Substitutions in an antibody Fv directed at sulfur carrier protein

The target is sulfur carrier protein: MTQHVVYVNGEARPLREETVAELLQSIGLPPEKPGIAVAVNAEIVPREAWRTHRLNPNDRVEIVQAVAGG

The starting Fv, numbered sequentially along each chain, is: VH: QVQLVQSGAEVKKPGASVKVSCKASGYTSPIYIMNWMRQAPGQGLEWMGWINPADDETTYADKFQGRVTFTLDTSISTAYMELSRLRSDDTAVYYCARIDNVGLHGVIDKWGQGTLVTVSS VL: DVVMTQSPLSLPVTLGQPASISCRSSQSLLYSNGKNYLHWYLQKPGQSPQLLIYLASNRFWGVPDRFSGSGSGTDFTLKISRVEAEDVGVYYCMQDLQAPDTFGQGTKLEIK

Modelled complex:
Amino acid sequence: MTQHVVYVNGEARPLREETVAELLQSIGLPPEKPGIAVAVNAEIVPREAWRTHRLNPNDRVEIVQAVAGG
Amino acid sequence: QVQLVQSGAEVKKPGASVKVSCKASGYTSPIYIMNWMRQAPGQGLEWMGWINPADDETTYADKFQGRVTFTLDTSISTAYMELSRLRSDDTAVYYCARIDNVGLHGVIDKWGQGTLVTVSS
Amino acid sequence: DVVMTQSPLSLPVTLGQPASISCRSSQSLLYSNGKNYLHWYLQKPGQSPQLLIYLASNRFWGVPDRFSGSGSGTDFTLKISRVEAEDVGVYYCMQDLQAPDTFGQGTKLEIK
């Protein structure tokens, strides 16, 4: 496979050189917003690690929000 | 099988505290923003708040602020709700409920079986 | 807080006949992504609530197609095209657009 992707809630998207925090920002979820939880490859990534956790090819990212607006 | 299993019924006196557990099993995803609701006998549903595994962030409904504490033990996939200074009008069935992705949006879809807490003199 | 108001609160229905439940919110539940953050739950006697309809009109997995949801903004409707015995219980609308999450008062559906 010459294309690099990650899976976000089951849907493939192009992988950029990015952290969990940067992925969240790119999909319109400010990392500071309360009520967001993230797992990568079935392991919770704590909020304090979002800015340093780099995504790798074929990572399976799950994102859950408690409320839509805030 | 995916399920949320809550601790058993409790009988308490006014002024005591109660701690209800909610264990998630059968899930492949470790993410569970856990909501807590209660339902007094013959009444409707009342949201108490939620806890987020990302940072143990809690949001409590104003009515319960100062009396309720949510905690998580992610190592055993278990959430806890502790309600203190119990009064007779705290008699209710308490539910945990997990937010899961449904149709590309997080929604409360799984509820525990409920825990009856009876507060009587 | 967003106030959710259901009507009717009691709904006796003849088996096989349609039923309709209204839910009105004090604020619009339509978010900037074009979706309405309104959900419907059924609590059967002696059971915990179960999800029927999410985002106003989407049937959850395993929910029969006789259930349908409609509406937008502040006015929402749950319809059952043909009521069956297993549909007995209390129906709640709920919003999660903003905290605190709030529920309607419930509509008790029973067979007359």
């Amino acid at each position: 496979m010459t294309q690099h992707v990650v899976y976000v809630n089951g849907e493939a998207r192009p992988l950029r050189e990015e952290t969990v925090a940067e992925l969240l920002q790119s999909i319109g979820l400010p990392p500071e917003k309360p009520g967001i939880a993230v797992a990568v490859n079935a392991e919770i990534v704590p909020r304090e690690a979002w800015r340093t956790h780099r995504l790798n090819p074929n990572d399976r990212v799950e994102i859950v929000q408690a409320v839509a607006g805030g | 099988q995916v399920q949320l299993v809550q601790s058993g019924a409790e009988v308490k006196k006014p002024g005591a505290s109660v701690k209800v557990s909610c264990k998630a099993s059968g899930y492949t995803s470790p993410i569970y923003i856990m909501n807590w609701m209660r339902q007094a006998p013959g009444q409707g549903l009342e949201w108490m708040g939620w806890i987020n595994p990302a940072d143990d962030e809690t949001t409590y409904a104003d009515k319960f602020q100062g009396r309720v504490t949510f905690t998580l033990d992610t190592s055993i996939s278990t959430a806890y709700m502790e309600l203190s200074r119990l009064r007779s009008d705290d008699t209710a069935v308490y539910y945990c409920a997990r937010i899961d992705n449904v149709g590309l949006h997080g929604v409360i879809d799984k509820w525990g079986q409920g825990t009856l807490v009876t507060v009587s003199s | 807080d967003v106030v959710m108001t259901q009507s009717p609160l009691s709904l006796p229905v003849t088996l096989g006949q349609p039923a309709s439940i209204s839910c009105r919110s004090s604020q619009s539940l339509l978010y900037s992504n074009g979706k309405n953050y309104l959900h419907w739950y059924l609590q059967k006697p002696g059971q915990s609530p179960q999800l029927l309809i999410y985002l106003a009109s989407n049937r959850f997995w395993g929910v029969p197609d006789r259930f349908s949801g409609s509406g937008s903004g502040t006015d929402f409707t749950l319809k059952i095209s043909r009521v069956e015995a297993e549909d007995v219980g209390v129906y709640y609308c709920m919003q999660d657009l903003q905290a605190p999450d709030t529920f309607g008062q419930g509509t008790k559906l029973e067979i007359k």

None of these binders was made or assayed, so every structure and binding effect is a prediction.

Round 1 tests VH P30L/I33V/E57V on the starting design, the first incumbent. Pro30 lies against target Ala42, Glu43 and Ile44, and Ile33 against target Ala37 and Val64 through Ala66. Glu57 touches target Pro34, hydrogen-bonds to the Gly35 backbone and forms a salt bridge with Arg47. The variant is a far poorer predicted binder and is dropped. It has no reliable modelled pose, so lost packing and a lost charge pair are only plausible causes.

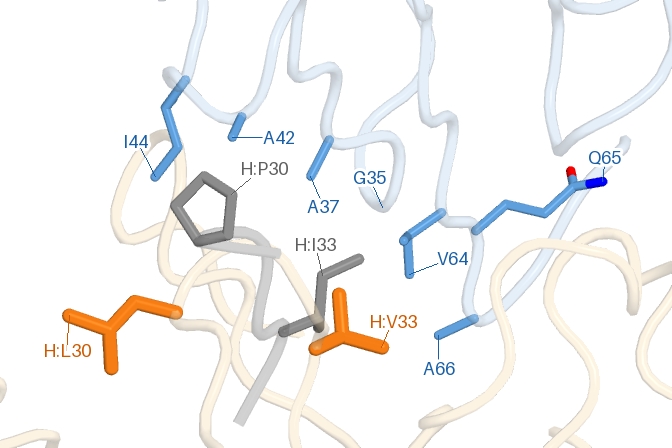
VH I33V and P30L near target Ala37, Ile44 and Val64, with old side chains gray, new ones orange and target residues blue. Here and below, any dashes link polar atoms that lie close in one sampled model; the description keeps to bonds found in a majority of the models.

Round 2 makes VH I33Y/E57I/L104Q, revisiting two of those positions and adding Leu104, which rests on target Glu11. Predicted affinity falls steeply, again without a trustworthy pose. Both rounds remove the acid facing target Arg47, but both also alter VH Ile33, so the effects cannot be separated.

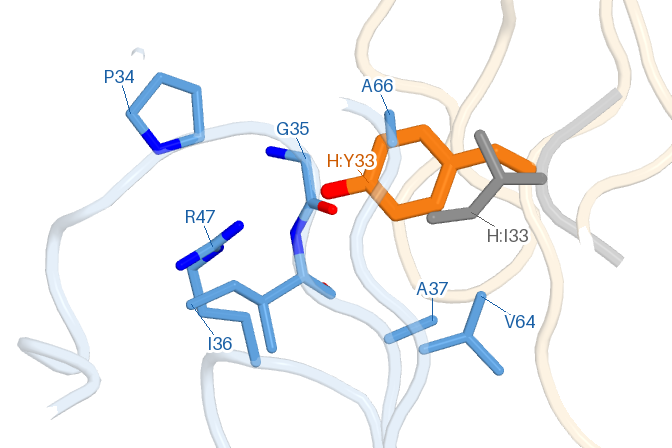
VH I33Y, laid onto the earlier design's pose, beside target Gly35, Ala37, Val64 and Ala66.

Round 3 tries VH I31N/N101H. Ile31 covers target Ala37 through Ala39, Glu62 and Val64, while Asn101 hydrogen-bonds to target Asn9 and the Ile63 backbone. The pair is predicted to be harmless, and the incumbent stays. Asn31 keeps much of the packing and bonds to the target Glu62 backbone, while His101 merely leans on Asn9. Gains and losses may cancel.

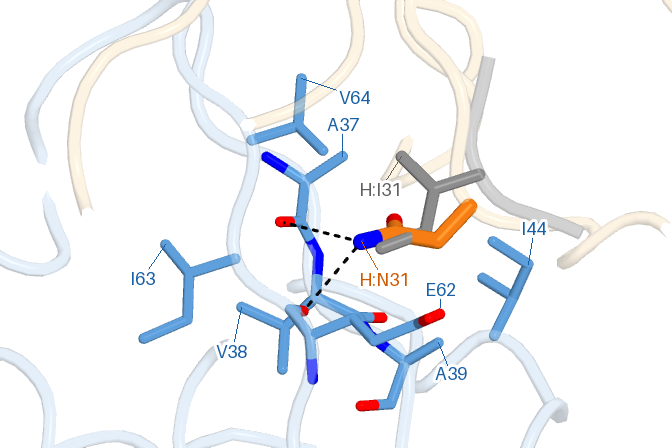
VH I31N among target Ala37, Val38, Ala39 and Glu62.

Round 4 turns to VL Y31H/D96Q. Both original residues hydrogen-bond to the backbone of target Ala68, and Tyr31 also lies against Ala68 and Gly69 in the target's tail. Predicted affinity is essentially unchanged, and neither substitution is kept. Both bonds survive, which may explain the tolerance, though a new bond from Gln96 to the target Ala66 backbone brings no evident net gain.

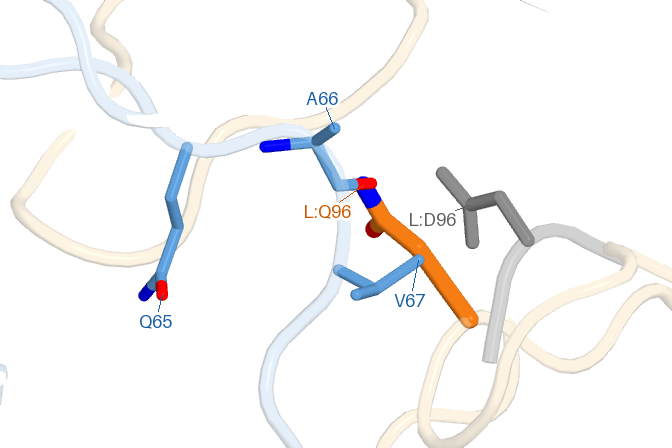
VL D96Q beside target Gln65, Ala66 and Val67.

Round 5 makes VH D55S alone. Asp55, in CDR-H2, sits against target Arg47 and forms a salt bridge with it. The substitution is computed to be unfavorable. No dependable pose emerges, but neutral serine cannot pair charges with arginine, which is the likely cost.

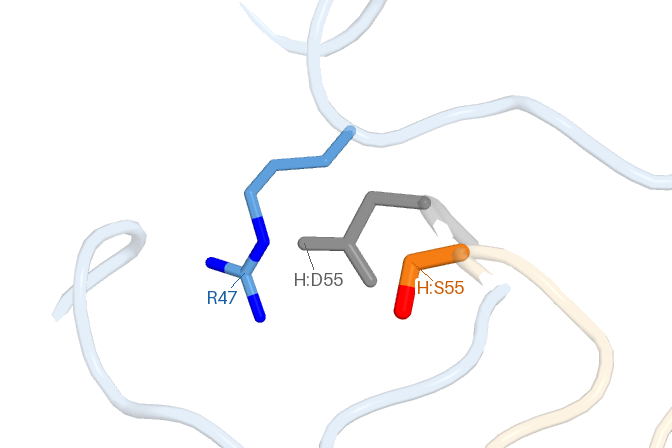
VH D55S opposite target Arg47.

Round 6 combines VH N52D/D55E/G106R. Asn52 hydrogen-bonds to the target Ile36 backbone, Asp55 pairs with Arg47, and Gly106 grazes target Gln65. The combination is predicted to be very harmful, and the complex cannot be modelled with confidence. Altered hydrogen bonding, a longer acid or crowding by arginine could each contribute.

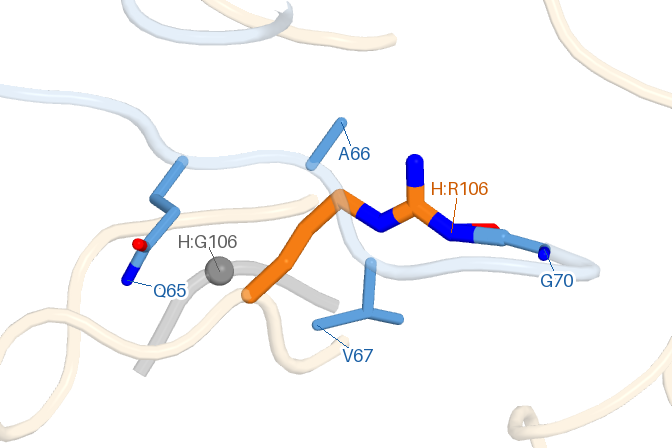
VH G106R near target Gln65, Ala66 and Val67.

Round 7 applies VH I33V/N101Y, shortening the isoleucine over target Val64 and replacing the asparagine bonded to target Asn9 and Ile63. Predicted affinity drops sharply. The pose is too uncertain to show whether thinner packing or the bulky ring matters more.

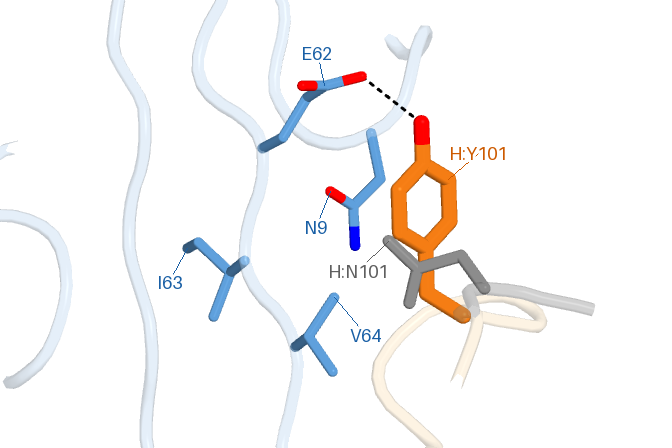
VH N101Y near target Asn9, Glu62 and Ile63.

Round 8 tests VL D96I, at a CDR-L3 residue whose backbone bonds to that of target Ala68. It is computed to be neutral and is not retained. The bond persists, as is reasonable for a contact that uses no side-chain atoms.

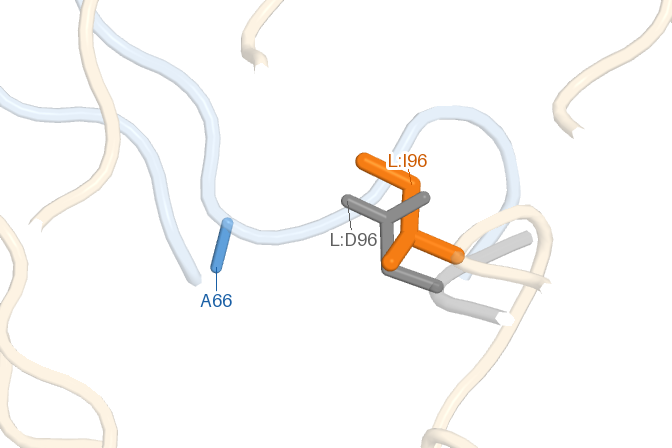
VL D96I next to target Ala66.

Round 9 introduces VH P53N in CDR-H2, where proline presses on target Ala37 and Ile44. The variant is a far better predicted binder and becomes the incumbent. Asn53 only brushes Ile44. Elsewhere, VH Ile31 reaches target Ile63, VH Gly103 bonds to target Asn9 and VH Leu104 meets target Ile27, while other hydrogen bonds to Arg47 and Asn9 disappear. These exchanges do not explain so large a gain; removing proline's backbone constraint may let the loop settle more comfortably.

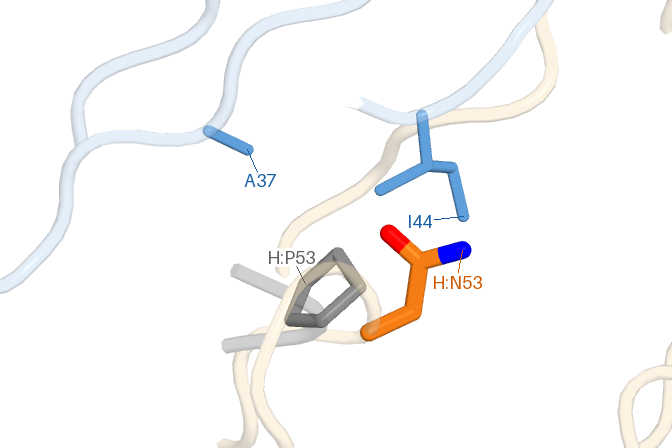
VH P53N beside target Ala37 and Ile44.

Round 10 adds VH S29Y/G103L and VL Y37L to that incumbent. Ser29 hydrogen-bonds to target Glu62 and the Gly103 backbone to target Asn9, while VL Tyr37 has no stable contact. The set is computed to be strongly unfavorable. All three new side chains touch the target, but both bonds vanish, as does the one from VH Asn101 to target Ile63. The added packing apparently fails to repay these polar losses.

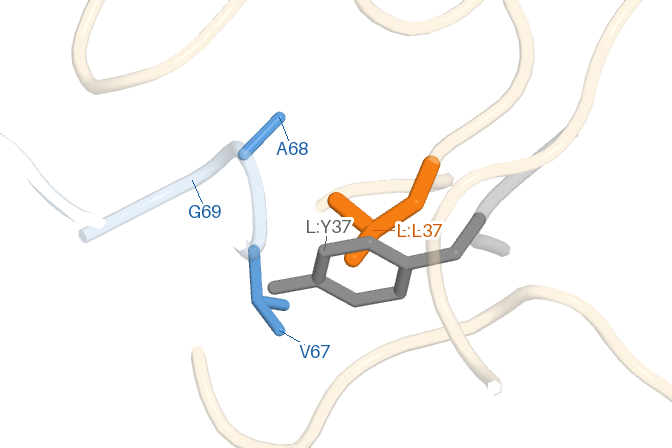
VL Y37L near target Val67, Ala68 and Gly69.

Round 11 tests VH I33V/G106M. Ile33 spans target Val64 through Ala66, and Gly106 just reaches Gln65. The result is a much poorer predicted binder. Met106 spreads over target Ile63 through Gln65, but Val33 loses Gln65 and VH Asn101 loses its bond to Ile63. Methionine may displace CDR-H3, or valine may be too short, as would also fit rounds 1 and 7.

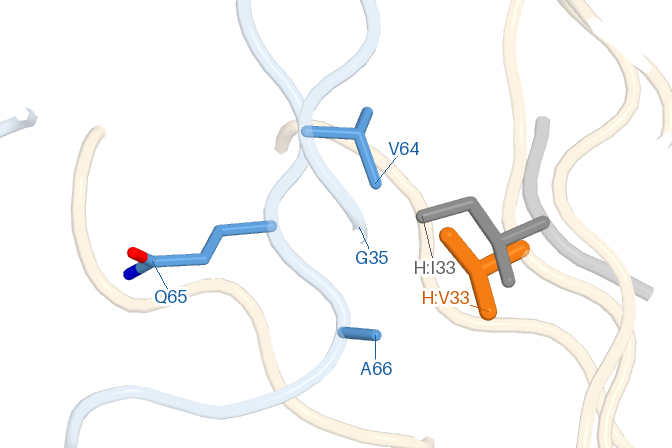
VH I33V against target Val64, Gln65 and Ala66.

Round 12 makes VH G106S with VL Y31F/D101L. Gly106 still skims target Gln65, and neither VL residue holds a steady contact in the incumbent. Predicted affinity rises greatly, and all three substitutions are carried forward. Ser106 fits against Gln65 and bonds to its backbone, Phe31 covers target Ala68 and Gly69, and Leu101 lightly touches target Ala66 and Val67. A small hydroxyl side chain plausibly suits the exposed backbone, and nonpolar groups the uncharged tail, but no one substitution can be credited.

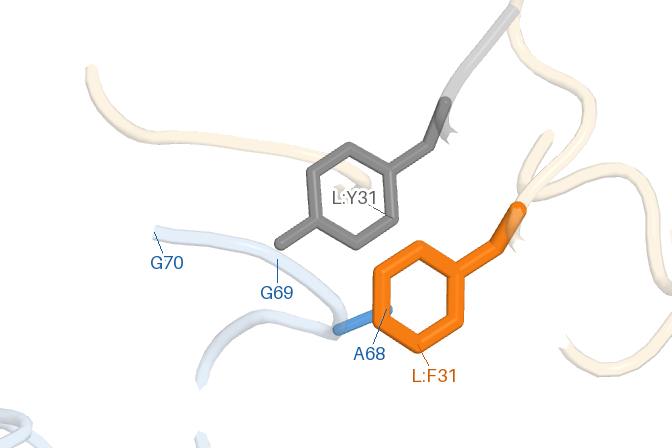
VL Y31F beside target Ala68, Gly69 and Gly70.

Round 13 tries VH N52Y/E57L/I99L. Asn52 bonds to the target Ile36 backbone, Glu57 engages target Pro34, Gly35 and Arg47, and Ile99 rests on target Val64 and Ala66. The set is predicted to be severely harmful. Tyr52 touches only Ala37 of the target, Leu57 makes no lasting contact, and Leu99 loses Val64. The loss of both polar anchors and close packing probably accounts for this.

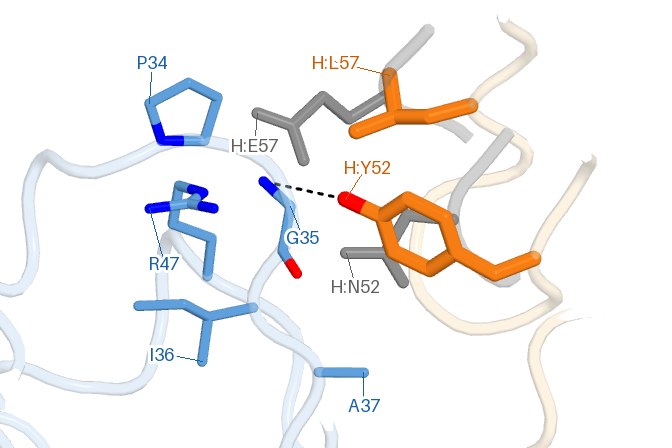
VH N52Y and E57L near target Gly35, Ile36, Ala37 and Arg47.

Round 14 makes VH I31Y, where isoleucine bridges two target strands, at Ala37 through Ala39 and Glu62 through Val64. Predicted affinity falls. Tyrosine retains only Glu62 and Val64. Since asparagine was tolerated in the round 3 pair, the trouble is more likely bulk than polarity.

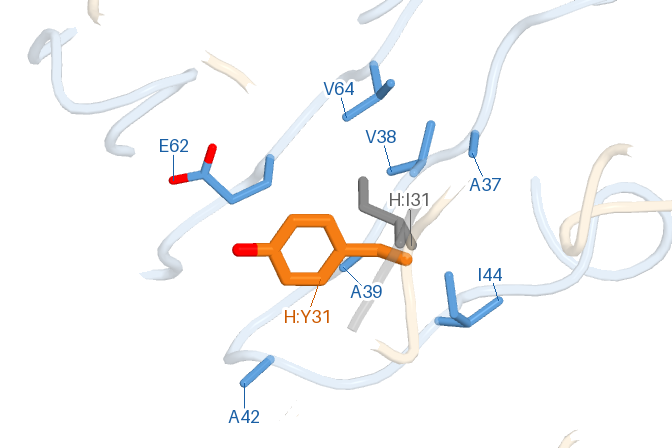
VH I31Y among target Ala37, Ala39, Glu62 and Val64.

Round 15 pairs VH L104G with VL D96Q. Leu104 lies against target Glu11, and Asp96 makes its backbone bond to target Ala68. The pair is predicted to be helpful and yields a new incumbent. Gly104 scarcely meets target Asn9, while Gln96 adds a bond to the target Ala66 backbone. CDR-H1 contacts also shift: VH Tyr32 gains target Ala37 and Ala39, VH Ile31 leaves Ala37 and Val38, and VH Ser29 loses its bond to Glu62. Gln96 made the same bond in round 4 without net benefit, so the gain may depend on Gly104 or the changed background.

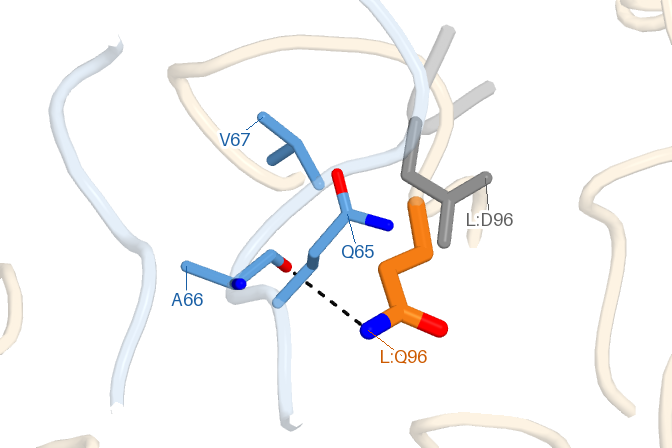
VL D96Q with target Gln65, Ala66 and Val67.

This incumbent, carrying VH P53N/L104G/G106S and VL Y31F/D96Q/D101L, is the best design overall. It has a confidently modelled interface and is a far better predicted binder than the start. Its sequence is: VH: QVQLVQSGAEVKKPGASVKVSCKASGYTSPIYIMNWMRQAPGQGLEWMGWINNADDETTYADKFQGRVTFTLDTSISTAYMELSRLRSDDTAVYYCARIDNVGGHSVIDKWGQGTLVTVSS VL: DVVMTQSPLSLPVTLGQPASISCRSSQSLLFSNGKNYLHWYLQKPGQSPQLLIYLASNRFWGVPDRFSGSGSGTDFTLKISRVEAEDVGVYYCMQQLQAPLTFGQGTKLEIK

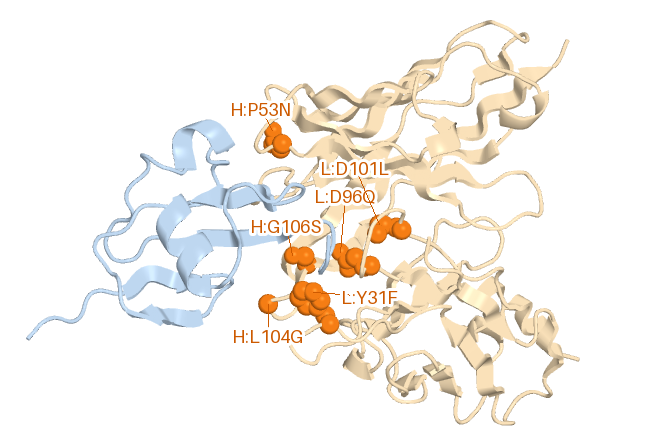
The whole final complex, with the target pale blue, the binder pale orange and side chains that differ from the start as orange spheres.

The predictions favor a binder that covers the target's nonpolar surface at Ala37, Ala39, Ile44, Val64 and Ala66 with closely fitting aliphatic and aromatic side chains, here VH Pro30, Tyr32, Ile33, Trp50 and Ile99. Around that patch they favor an acid at VH 55 facing target Arg47, asparagine over proline at VH 53, and compact hydrogen-bonding residues: VH Asn52 for the target Ile36 backbone, Asn101 for target Glu62 and Ser106 for the target Gln65 backbone. The target's tail is held by an aromatic ring at VL 31, the Gln96 side chain and the backbones of VL 96 and 97, although position 96 accepts varied side chains.

The predictions disfavor serine at VH 55 and tyrosine at VH 31. Every variant that alters VH Ile33, Asn52 or Glu57, or puts a long side chain at VH 106, is also a much poorer predicted binder. Those warnings are less certain, because the substitutions always came in combination and Glu57 is not among the final modelled contacts.